# Designing a nanobody for a bacterial helix-turn-helix protein

The target is a PucR C-terminal helix-turn-helix domain-containing protein from Streptomyces. Helix-turn-helix domains are best known for binding DNA. The binder is a nanobody, a single antibody domain that usually grips its target with three loops, CDR1, CDR2 and CDR3. Every structure and every outcome described here is computed; nothing has been measured in a laboratory.

Target sequence: MPVARARQDLFDVLAGQREVPEEGLHELARAAGWPVPDTLQAVVLATPADAAQLAAALGHALIGSVEGYTCLFVPDPATQTRARLEAALKGRPAAVGHVVPATDTASSLRWARYLLTLAPSRVGPESRPAFVDDHLSALLLLQDESLADALTSRWLGPLEELTPRQSERLEVTLLAWLEGGGAPEAAKLLHVHPQTVRYRLRQIEKLFGPVLRDPRTRFELEMALRSRRLMAHVRSYRARAGRRARAVASSIRPLGMAREARVNGL

Starting nanobody, the first parent sequence: QVQLVESGGGLVQPRGSLRLSCAASGFISSIYWMSWYRQAPGKEREMVSTIFSKDGSANYSDSVKGRFTISRDNAKNTVYLHMNSLKPEDTAVYYCNANTRGGFPWGQGTQVTVSS

Co-folded model of the target and the binder:
Amino acid sequence: MPVARARQDLFDVLAGQREVPEEGLHELARAAGWPVPDTLQAVVLATPADAAQLAAALGHALIGSVEGYTCLFVPDPATQTRARLEAALKGRPAAVGHVVPATDTASSLRWARYLLTLAPSRVGPESRPAFVDDHLSALLLLQDESLADALTSRWLGPLEELTPRQSERLEVTLLAWLEGGGAPEAAKLLHVHPQTVRYRLRQIEKLFGPVLRDPRTRFELEMALRSRRLMAHVRSYRARAGRRARAVASSIRPLGMAREARVNGL
Amino acid sequence: QVQLVESGGGLVQPRGSLRLSCAASGFISSIYWMSWYRQAPGKEREMVSTIFSKDGSANYSDSVKGRFTISRDNAKNTVYLHMNSLKPEDTAVYYCNANTRGGFPWGQGTQVTVSS
Repeated sequence: MPVARARQDLFDVLAGQREVPEEGLHELARAAGWPVPDTLQAVVLATPADAAQLAAALGHALIGSVEGYTCLFVPDPATQTRARLEAALKGRPAAVGHVVPATDTASSLRWARYLLTLAPSRVGPESRPAFVDDHLSALLLLQDESLADALTSRWLGPLEELTPRQSERLEVTLLAWLEGGGAPEAAKLLHVHPQTVRYRLRQIEKLFGPVLRDPRTRFELEMALRSRRLMAHVRSYRARAGRRARAVASSIRPLGMAREARVNGL
Repeated sequence: QVQLVESGGGLVQPRGSLRLSCAASGFISSIYWMSWYRQAPGKEREMVSTIFSKDGSANYSDSVKGRFTISRDNAKNTVYLHMNSLKPEDTAVYYCNANTRGGFPWGQGTQVTVSS
């Protein structure tokens, strides 16, 4: 078996697009000249440019393609640190999956792909990769859209009387306050005067009262709020992606990844 | 404005049962959920159970799951707390609370005592 064919087949197995028995995996790894590491993480590139050079620089990462995206499996997380990944990916839109054992490589890839479809594409010297590690709890909340809707419906009734603008102001203020810095720190995060934060916190207290003082119900309220905001982002992204796909009148475009990734990434 | 009146507290033996009632009156349509809280001597008030007006679903603290059941009789605007397998640790004043558009009215509380 040619090395290039073996590397493609190995990538497809690790990406979860092909299944083989354990003996077959070891045979592919030998034929590919790519020993399967104990742990690794996926990198998904929005653009394929310079992918081979990038793979070589990142511990001779295994290159492949999933639904039109160029992907890498990067070995040796102890050497390929976050700082090295950030430097190597600077200037290109990319997502980096969480570190996984080799038995769970498809998961690292799946969540990196999903995260990439949610981030605005920016090409330029200020582009930075998105890391799944920065979003683990948020991604867990997005696993089931129906459960996210049920959670938000349970707790967020008090916000329903507000205009969307009023609700947004109170929502971001509550989330900033829950981070533990008090009104001055929330005001800094939100770029508003501390008196504005104090006023909004009084309104939040009028809406949720005892729930905010009980740690268990406060946690559920926070989850509901974060889930609603994440789902709103996902739905807005789907609407924009749908409009772009319809605006491209005559051809199937590389945008198919965004549509399939949203459906399949959960 | 919503008013809440609790009843049904009392003295009960361990492993016994008791039903608390909370009758709601006034602007009922403003209620988002109703909860039972309890406060044991020397302790802070803690949530026991909540019933949500929108779909009738319920939430329970871990300490009462499987033993207590919250329910609602819409015809009577009354919420119940069915307490089974009672333990001395359940001894507390039990308070009914509503989360409403206009505030968080509390009942006056009803004493539950589980004899040691």

Residues are numbered sequentially along each chain, not by an antibody scheme. The site is mostly helical, with a few loop residues. It mixes greasy surface (Trp155, Pro158, Phe208, Pro210, Val211) with basic residues (Arg154, Lys206, Arg216) and acidic ones (Glu161, Glu205, Asp214). In the starting model, the binder's Trp33 in CDR1 lies against the target's Trp155 and Pro158, and its Phe52 in CDR2 also rests on Trp155.

## Tyr32Asp + Asn59Trp

What happens when CDR1 trades an aromatic residue for an acid, while a large aromatic enters at the end of CDR2? In the parent sequence, neither Tyr32 nor Asn59 holds a steady contact with the target.

Result: a predicted loss, so the parent sequence stays. The model finds no dependable placement for this variant, so its new contacts cannot be read. One possible reason is that Asp32 puts a charge where an aromatic ring had been, but the pair is not separated.

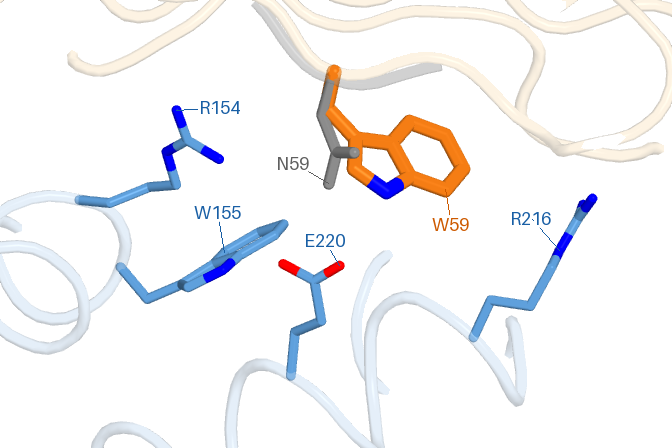
Asn59Trp laid onto the parent's pose, near target residues Arg154, Trp155, Arg216 and Glu220; the old side chain is gray, the new one orange and the target blue. The close-ups each come from a single predicted structure, whose polar contacts are dashed; only those that persist from model to model count as bonds in the text.

## Phe52Tyr + Phe104Leu

Can Phe52 take on a hydroxyl while Phe104 in CDR3 gives up its ring? The binder's Phe52 packs against the target's Trp155, whereas Phe104 has no steady partner.

Result: a large predicted loss, and the parent sequence is kept. The binding arrangement is no longer resolved with any confidence. Tyr52 is still aromatic and Phe104 had little to lose, so the parent's contacts do not explain the size of the drop.

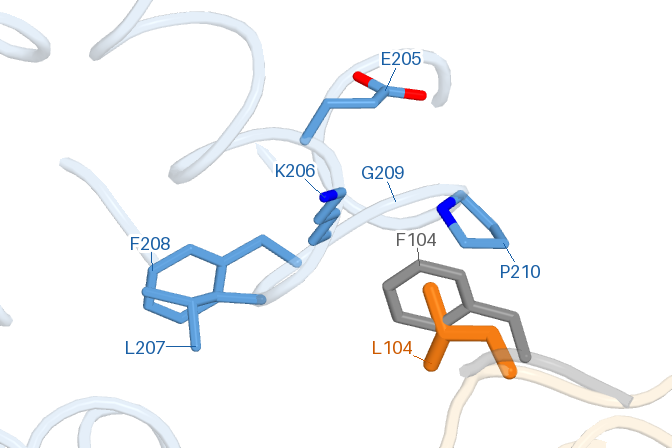
Phe104Leu laid onto the parent's pose, beside target residues Lys206, Leu207, Phe208 and Pro210.

## Lys54Ser + Phe104Tyr

What if CDR2 swaps a long basic side chain for a short polar one, and Phe104 gains a hydroxyl? Neither Lys54 nor Phe104 steadily touches the target.

Result: a predicted gain, and both mutations carry forward into a new parent sequence. The pose shifts. Tyr104 now lies against Gly209 and Pro210, while Ser54 makes only marginal contact with Ser153 and Arg154. Elsewhere, the binder's Tyr37 reaches Pro210 and its Asp62 forms a salt bridge with Arg216, although Lys65 ends up near that same arginine, like charge facing like. A plausible reason is that an aromatic ring suits Pro210, though the two mutations were not tested apart.

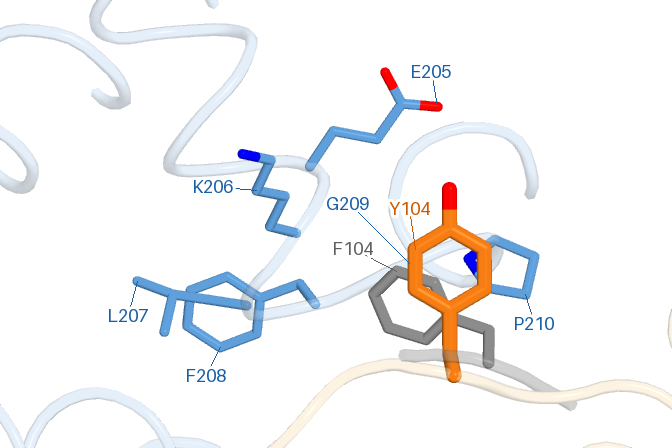
Phe104Tyr beside target residues Phe208, Gly209 and Pro210.

## Ser57Asp + Asn59Thr

Does an acid in CDR2 suit the target's Arg154? In the new parent sequence, Ser57 and Asn59 each hydrogen-bond to that arginine. The variant makes the first acidic and gives the second a smaller polar side chain.

Result: a large predicted loss, leaving the parent sequence unchanged. No trustworthy pose emerges. Opposite charges should attract, so simple electrostatics does not account for this outcome, and the contacts offer no clear alternative.

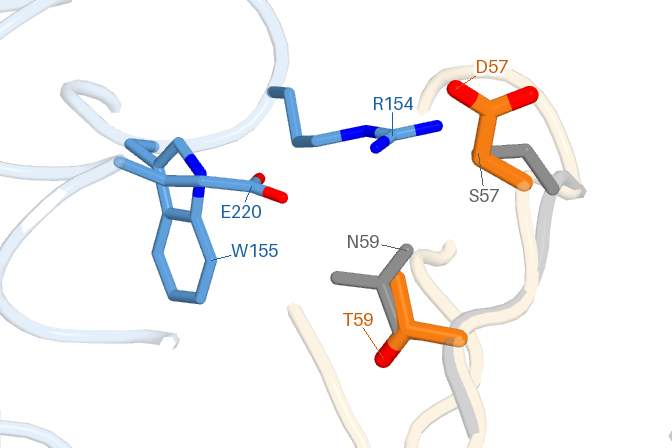
Ser57Asp and Asn59Thr laid onto the parent's pose, near target residues Arg154, Trp155 and Glu220.

## Asn59Tyr + Tyr104Phe

Is more aromatic surface in CDR2 worth having while position 104 returns to Phe? Asn59 hydrogen-bonds to the target's Arg154, and Tyr104 rests on Gly209 and Pro210.

Result: a predicted loss, and the parent sequence remains in place. The pose moves again. Tyr59 now sits against Glu220, and Phe104 touches a longer stretch, from Glu205 through Pro210. Lys65 also moves away from Arg216, which would normally be a relief. A wider set of contacts therefore does not guarantee a better prediction; losing the polar link from position 59 to Arg154 may be part of the cost.

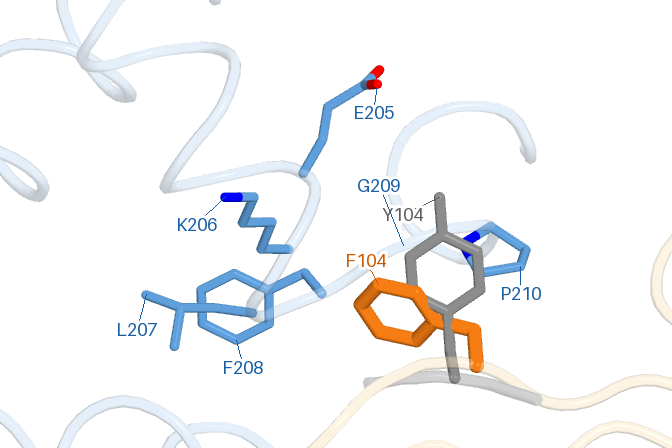
Tyr104Phe along target residues Glu205 to Pro210.

## Tyr32Phe + Met34Ile

Does CDR1 need the hydroxyl of Tyr32? In the parent sequence this residue packs on the target's Gly157 and Pro158 and hydrogen-bonds to Glu161. Met34, also in CDR1, has no steady target contact and becomes another greasy residue.

Result: a predicted gain, so both mutations join the parent sequence. Phe32 keeps its place on Gly157 and Pro158 but gives up the hydrogen bond, and Ile34 still touches nothing steadily. In CDR3, the binder's Asn97 now meets Pro210 and Asn99 meets Phe208. The retained aromatic ring probably preserves the contact with Pro158, but which mutation brings the gain is unknown.

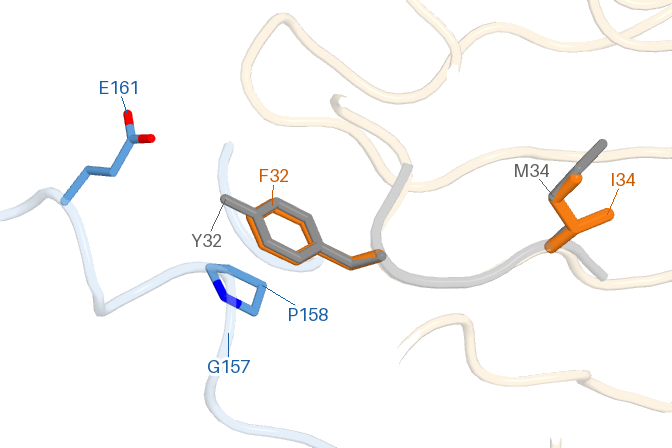
Tyr32Phe and Met34Ile, with target residues Gly157, Pro158 and Glu161.

## Ser54Lys + Tyr104Asn

Should position 54 go back to Lys while position 104 swaps its aromatic ring for a small amide? Ser54 only grazes the target's Ser153 and Arg154; Tyr104 packs on Gly209 and Pro210.

Result: a predicted gain, and both mutations are carried forward. Lys54 now packs on Ser153 and hydrogen-bonds to it. Asn104 keeps touching Gly209 and Pro210, and its side chain adds a hydrogen bond to the backbone of Lys206. Asn99 loses its packing on Phe208. The new polar contacts may outweigh the lost ring, though the credit cannot be divided between the two positions.

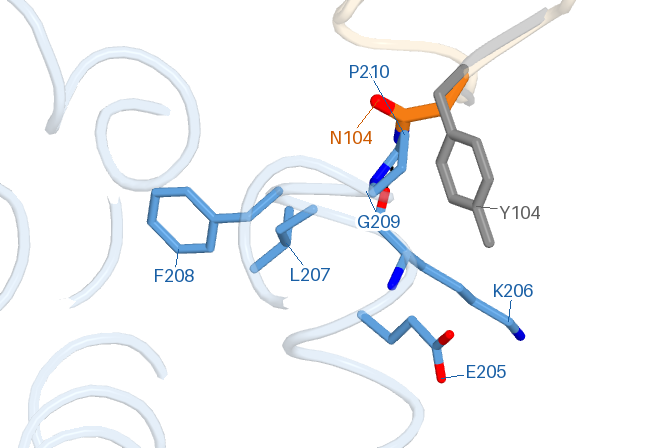
Tyr104Asn near target residues Lys206, Gly209 and Pro210.

## Phe32Leu + Trp33Phe

How much aromatic bulk does CDR1 need? Phe32 packs on the target's Gly157 and Pro158. Beside it, Trp33 covers Trp155, Pro158, Phe208 and Val211. The variant replaces the first with a non-aromatic greasy residue and the second with a smaller aromatic one.

Result: a large predicted loss; the parent sequence is retained. The modelled complex gives no reliable contacts to read. Less aromatic surface facing this greasy patch is a reasonable explanation, but either mutation could be responsible.

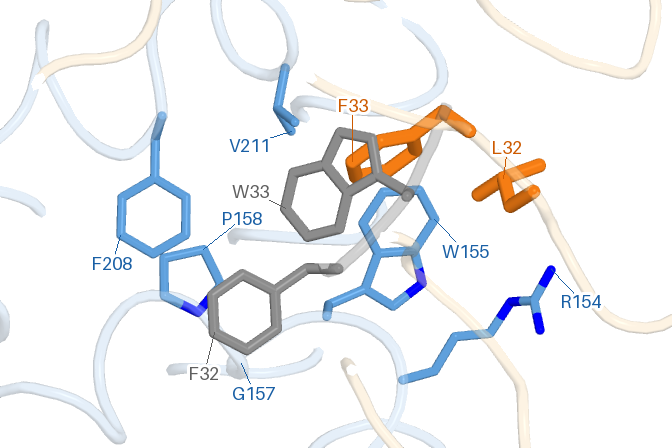
Phe32Leu and Trp33Phe facing target residues Trp155, Pro158, Phe208 and Val211.

## Phe52Asp + Ser57Tyr

Could CDR2 reach Arg154 with an acid at position 52 and a ring at position 57? In the parent sequence, Phe52 packs on the target's Arg154 and Trp155, and Ser57 hydrogen-bonds to Arg154.

Result: a large predicted loss, so neither mutation is kept. The variant has no well-defined binding pose. Asp52 offers a charge to Arg154 but no greasy surface to Trp155, which may be the problem; this pair alone cannot confirm it.

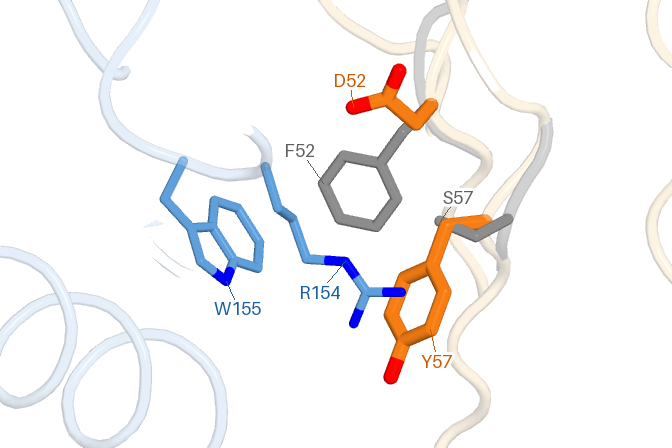
Phe52Asp and Ser57Tyr laid onto the parent's pose, near target residues Arg154 and Trp155.

## Phe52Gln + Lys54Asn

Can neutral amides do the work of Phe52 and Lys54? Phe52 lies on the target's Arg154 and Trp155, while Lys54 packs on Ser153 and hydrogen-bonds to it.

Result: a large predicted loss, and the parent sequence holds. Where the binder would sit is left uncertain. Gln52 is polar and lacks a ring to set against Trp155, a likely weakness, although the change at position 54 may contribute.

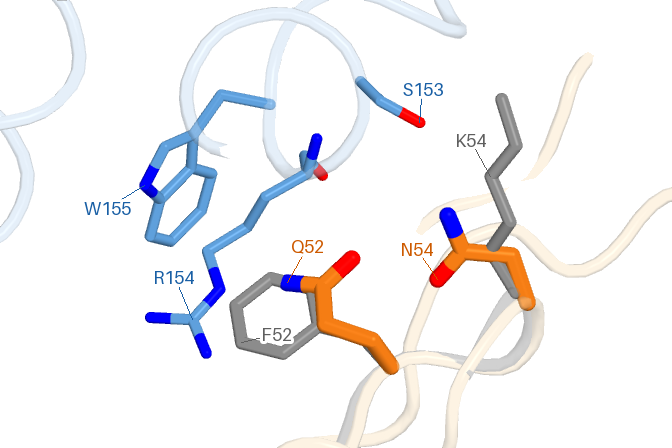
Phe52Gln and Lys54Asn laid onto the parent's pose, near target residues Ser153, Arg154 and Trp155.

## Ile28Thr + Phe32Trp

Is there room for a bigger aromatic at position 32? Phe32 packs on the target's Gly157 and Pro158. Ile28, earlier in CDR1, has no steady contact and becomes a smaller, more polar residue.

Result: essentially no predicted change, and the parent sequence stays as it is. Trp32 touches the same two residues, and Thr28 remains without a steady partner. That fits the idea that an aromatic ring matters more here than its exact size.

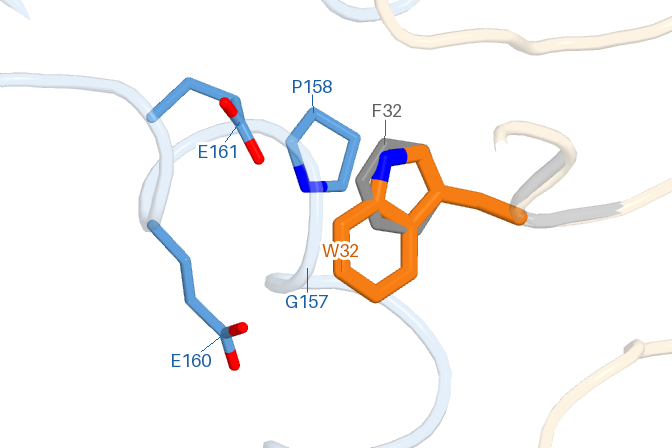
Phe32Trp against target residues Gly157 and Pro158, with Glu160 and Glu161 nearby.

## Arg101Phe + Asn104Lys

What if CDR3 gives up one positive charge and gains another a few residues along? The binder's Arg101 packs on the target's Glu161 and forms a salt bridge with it. Asn104 touches Gly209 and Pro210, and its side chain hydrogen-bonds to the backbone of Lys206.

Result: a large predicted loss, with the parent sequence kept. The model cannot place this variant convincingly. Phe101 has no charge to offer Glu161, which may explain much of the loss, but Lys104 cannot be cleared.

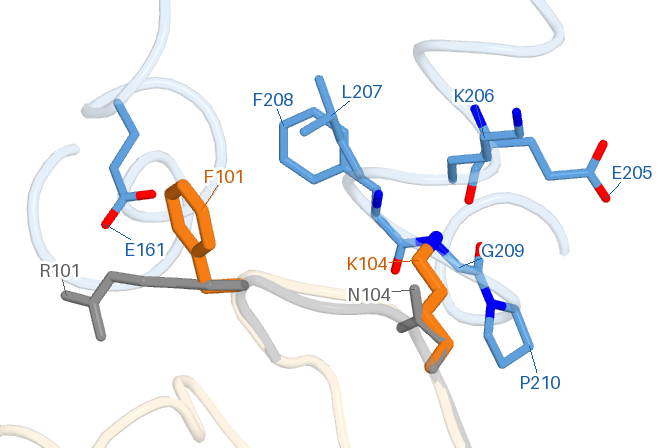
Arg101Phe and Asn104Lys laid onto the parent's pose, near target residues Glu161, Lys206 and Pro210.

## Phe32Ala + Arg101Tyr

Can Tyr101 stand in for an arginine if CDR1 is also trimmed at position 32? Phe32 covers the target's Gly157 and Pro158; Arg101 packs on Glu161 and pairs with its charge.

Result: a large predicted loss, and the parent sequence goes forward untouched. No firm set of contacts survives. Ala32 removes the ring and Tyr101 removes the positive charge, so either change, or both, could be to blame.

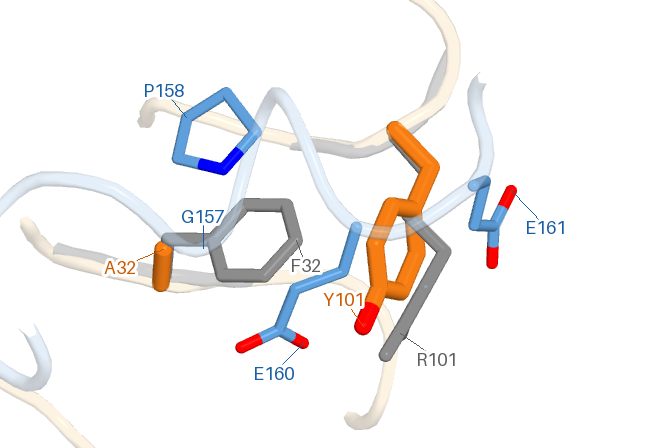
Phe32Ala and Arg101Tyr laid onto the parent's pose, near target residues Pro158 and Glu161.

## Phe32Met + Asn104Pro

Will a flexible greasy side chain do at position 32, and a proline at 104? Phe32 rests on the target's Gly157 and Pro158. Asn104 packs on Gly209 and Pro210 and hydrogen-bonds through its side chain to the backbone of Lys206.

Result: a large predicted loss, so the parent sequence is not replaced. The pose is too uncertain to interpret. Pro104 cannot supply the side-chain hydrogen bond that Asn104 made, a probable cost, while Met32 also sacrifices a ring.

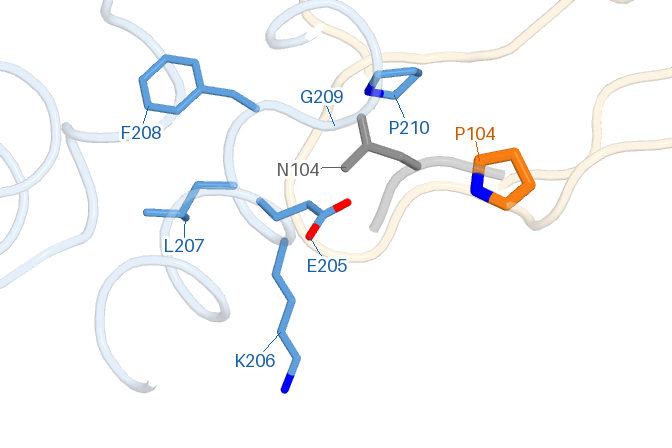
Asn104Pro laid onto the parent's pose, near target residues Lys206, Gly209 and Pro210.

## Asn99Gln + Arg101Ala

Does CDR3 tolerate a longer amide at position 99 with a bare alanine at 101? The side chain of Asn99 hydrogen-bonds to the backbone of the target's Leu207 and Phe208, and Arg101 forms its salt bridge with Glu161.

Result: a large predicted loss, and both mutations are dropped. The model no longer commits to one arrangement. Ala101 leaves Glu161 without its charged partner, a likely contributor; the effect of Gln99 cannot be judged separately.

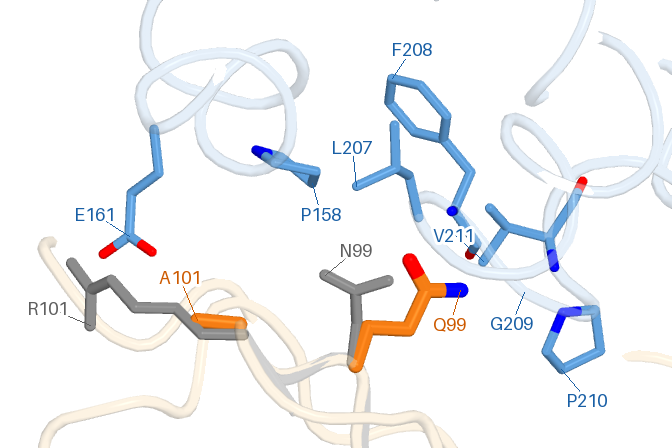
Asn99Gln and Arg101Ala laid onto the parent's pose, near target residues Glu161, Leu207 and Phe208.

## Phe32Tyr + Ser57Tyr

What do two tyrosines bring, one in CDR1 and one in CDR2? Phe32 packs on the target's Gly157 and Pro158, and Ser57 hydrogen-bonds to Arg154.

Result: predicted binding is practically level with the parent sequence, which is retained. Tyr32 keeps the packing and adds a side-chain hydrogen bond to the backbone of Gly157. Tyr57 exchanges its hydrogen bond for packing on Arg154, and the binder's Asp55 gains a salt bridge with that arginine. The gains and losses may simply cancel.

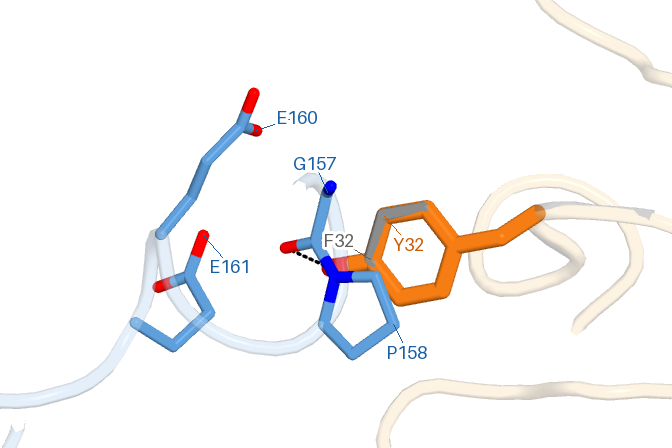
Phe32Tyr beside target residues Gly157, Pro158 and Glu161.

## Phe32Leu + Ser57Asn

Can leucine serve at position 32 when Ser57 becomes another polar residue? Phe32 packs on the target's Gly157 and Pro158, while Ser57 hydrogen-bonds to Arg154.

Result: a large predicted loss, and the parent sequence stands. Once more, no dependable pose is found. Leu32 is greasy but not aromatic, which may be the weak point, though Asn57 was not tested alone.

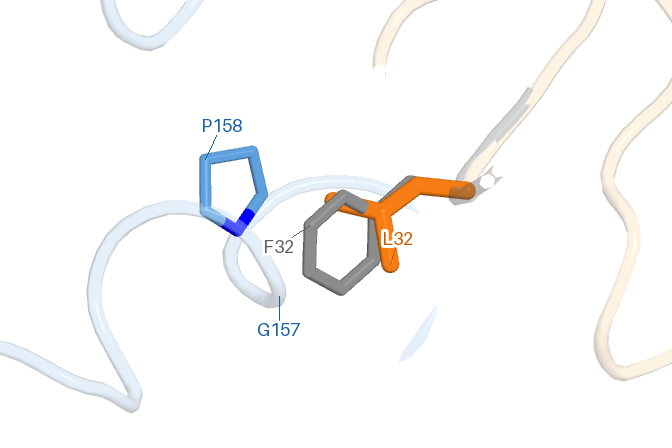
Phe32Leu laid onto the parent's pose, near target residues Gly157 and Pro158.

## The best design

The overall best is the parent sequence that came out of Ser54Lys + Tyr104Asn. It differs from the starting nanobody by Tyr32Phe, Met34Ile and Phe104Asn, with position 54 back at its original Lys. Its predicted improvement over the start is large, but the modelled interface deserves only moderate confidence.

Final sequence: QVQLVESGGGLVQPRGSLRLSCAASGFISSIFWISWYRQAPGKEREMVSTIFSKDGSANYSDSVKGRFTISRDNAKNTVYLHMNSLKPEDTAVYYCNANTRGGNPWGQGTQVTVSS

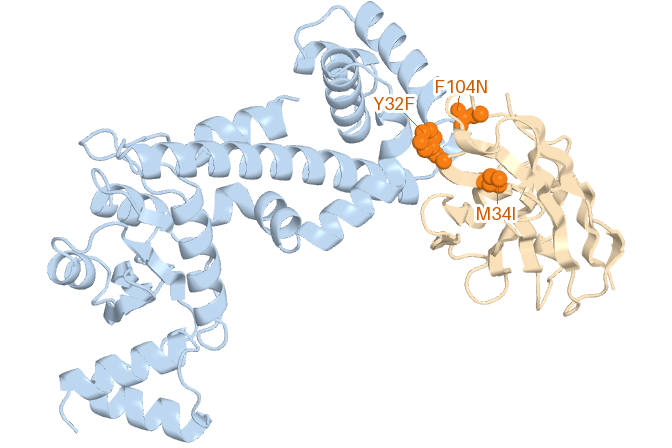
The whole final complex, target in pale blue and binder in pale orange, with the side chains that differ from the start as orange spheres.

## What this target wants from a binder

The predictions favor an aromatic core. At position 32, Phe, Tyr and Trp all keep contact with the target's Pro158, while every variant with Leu, Met or Ala there loses heavily, always alongside a second mutation. Trp33 and Phe52 cover the greasy surface around Trp155. Replacing Phe52 with Tyr, Asp or Gln always coincides with a large loss, so Phe is the safest choice, even if no test isolates it.

Around that core, charge and polarity count. Arg101 faces Glu161, and no variant lacking its positive charge holds up. Asn99 and Asn104 suit the exposed backbone from Lys206 to Phe208. Position 104 also accepts Tyr in an earlier improved variant, whereas Lys and Pro appear only in losing pairs. In CDR2, Lys54 suits Ser153, although Ser is tolerated earlier. Position 57 works with Ser or Tyr, and no replacement for Asn59 accompanies a gain.

What the predictions advise against is removing the ring at 32, putting polar or acidic residues at 52, and neutralizing Arg101. Extra contacts alone are a poor guide. Because mutations arrive in pairs, these remain patterns to test one at a time, first by computation and then at the bench.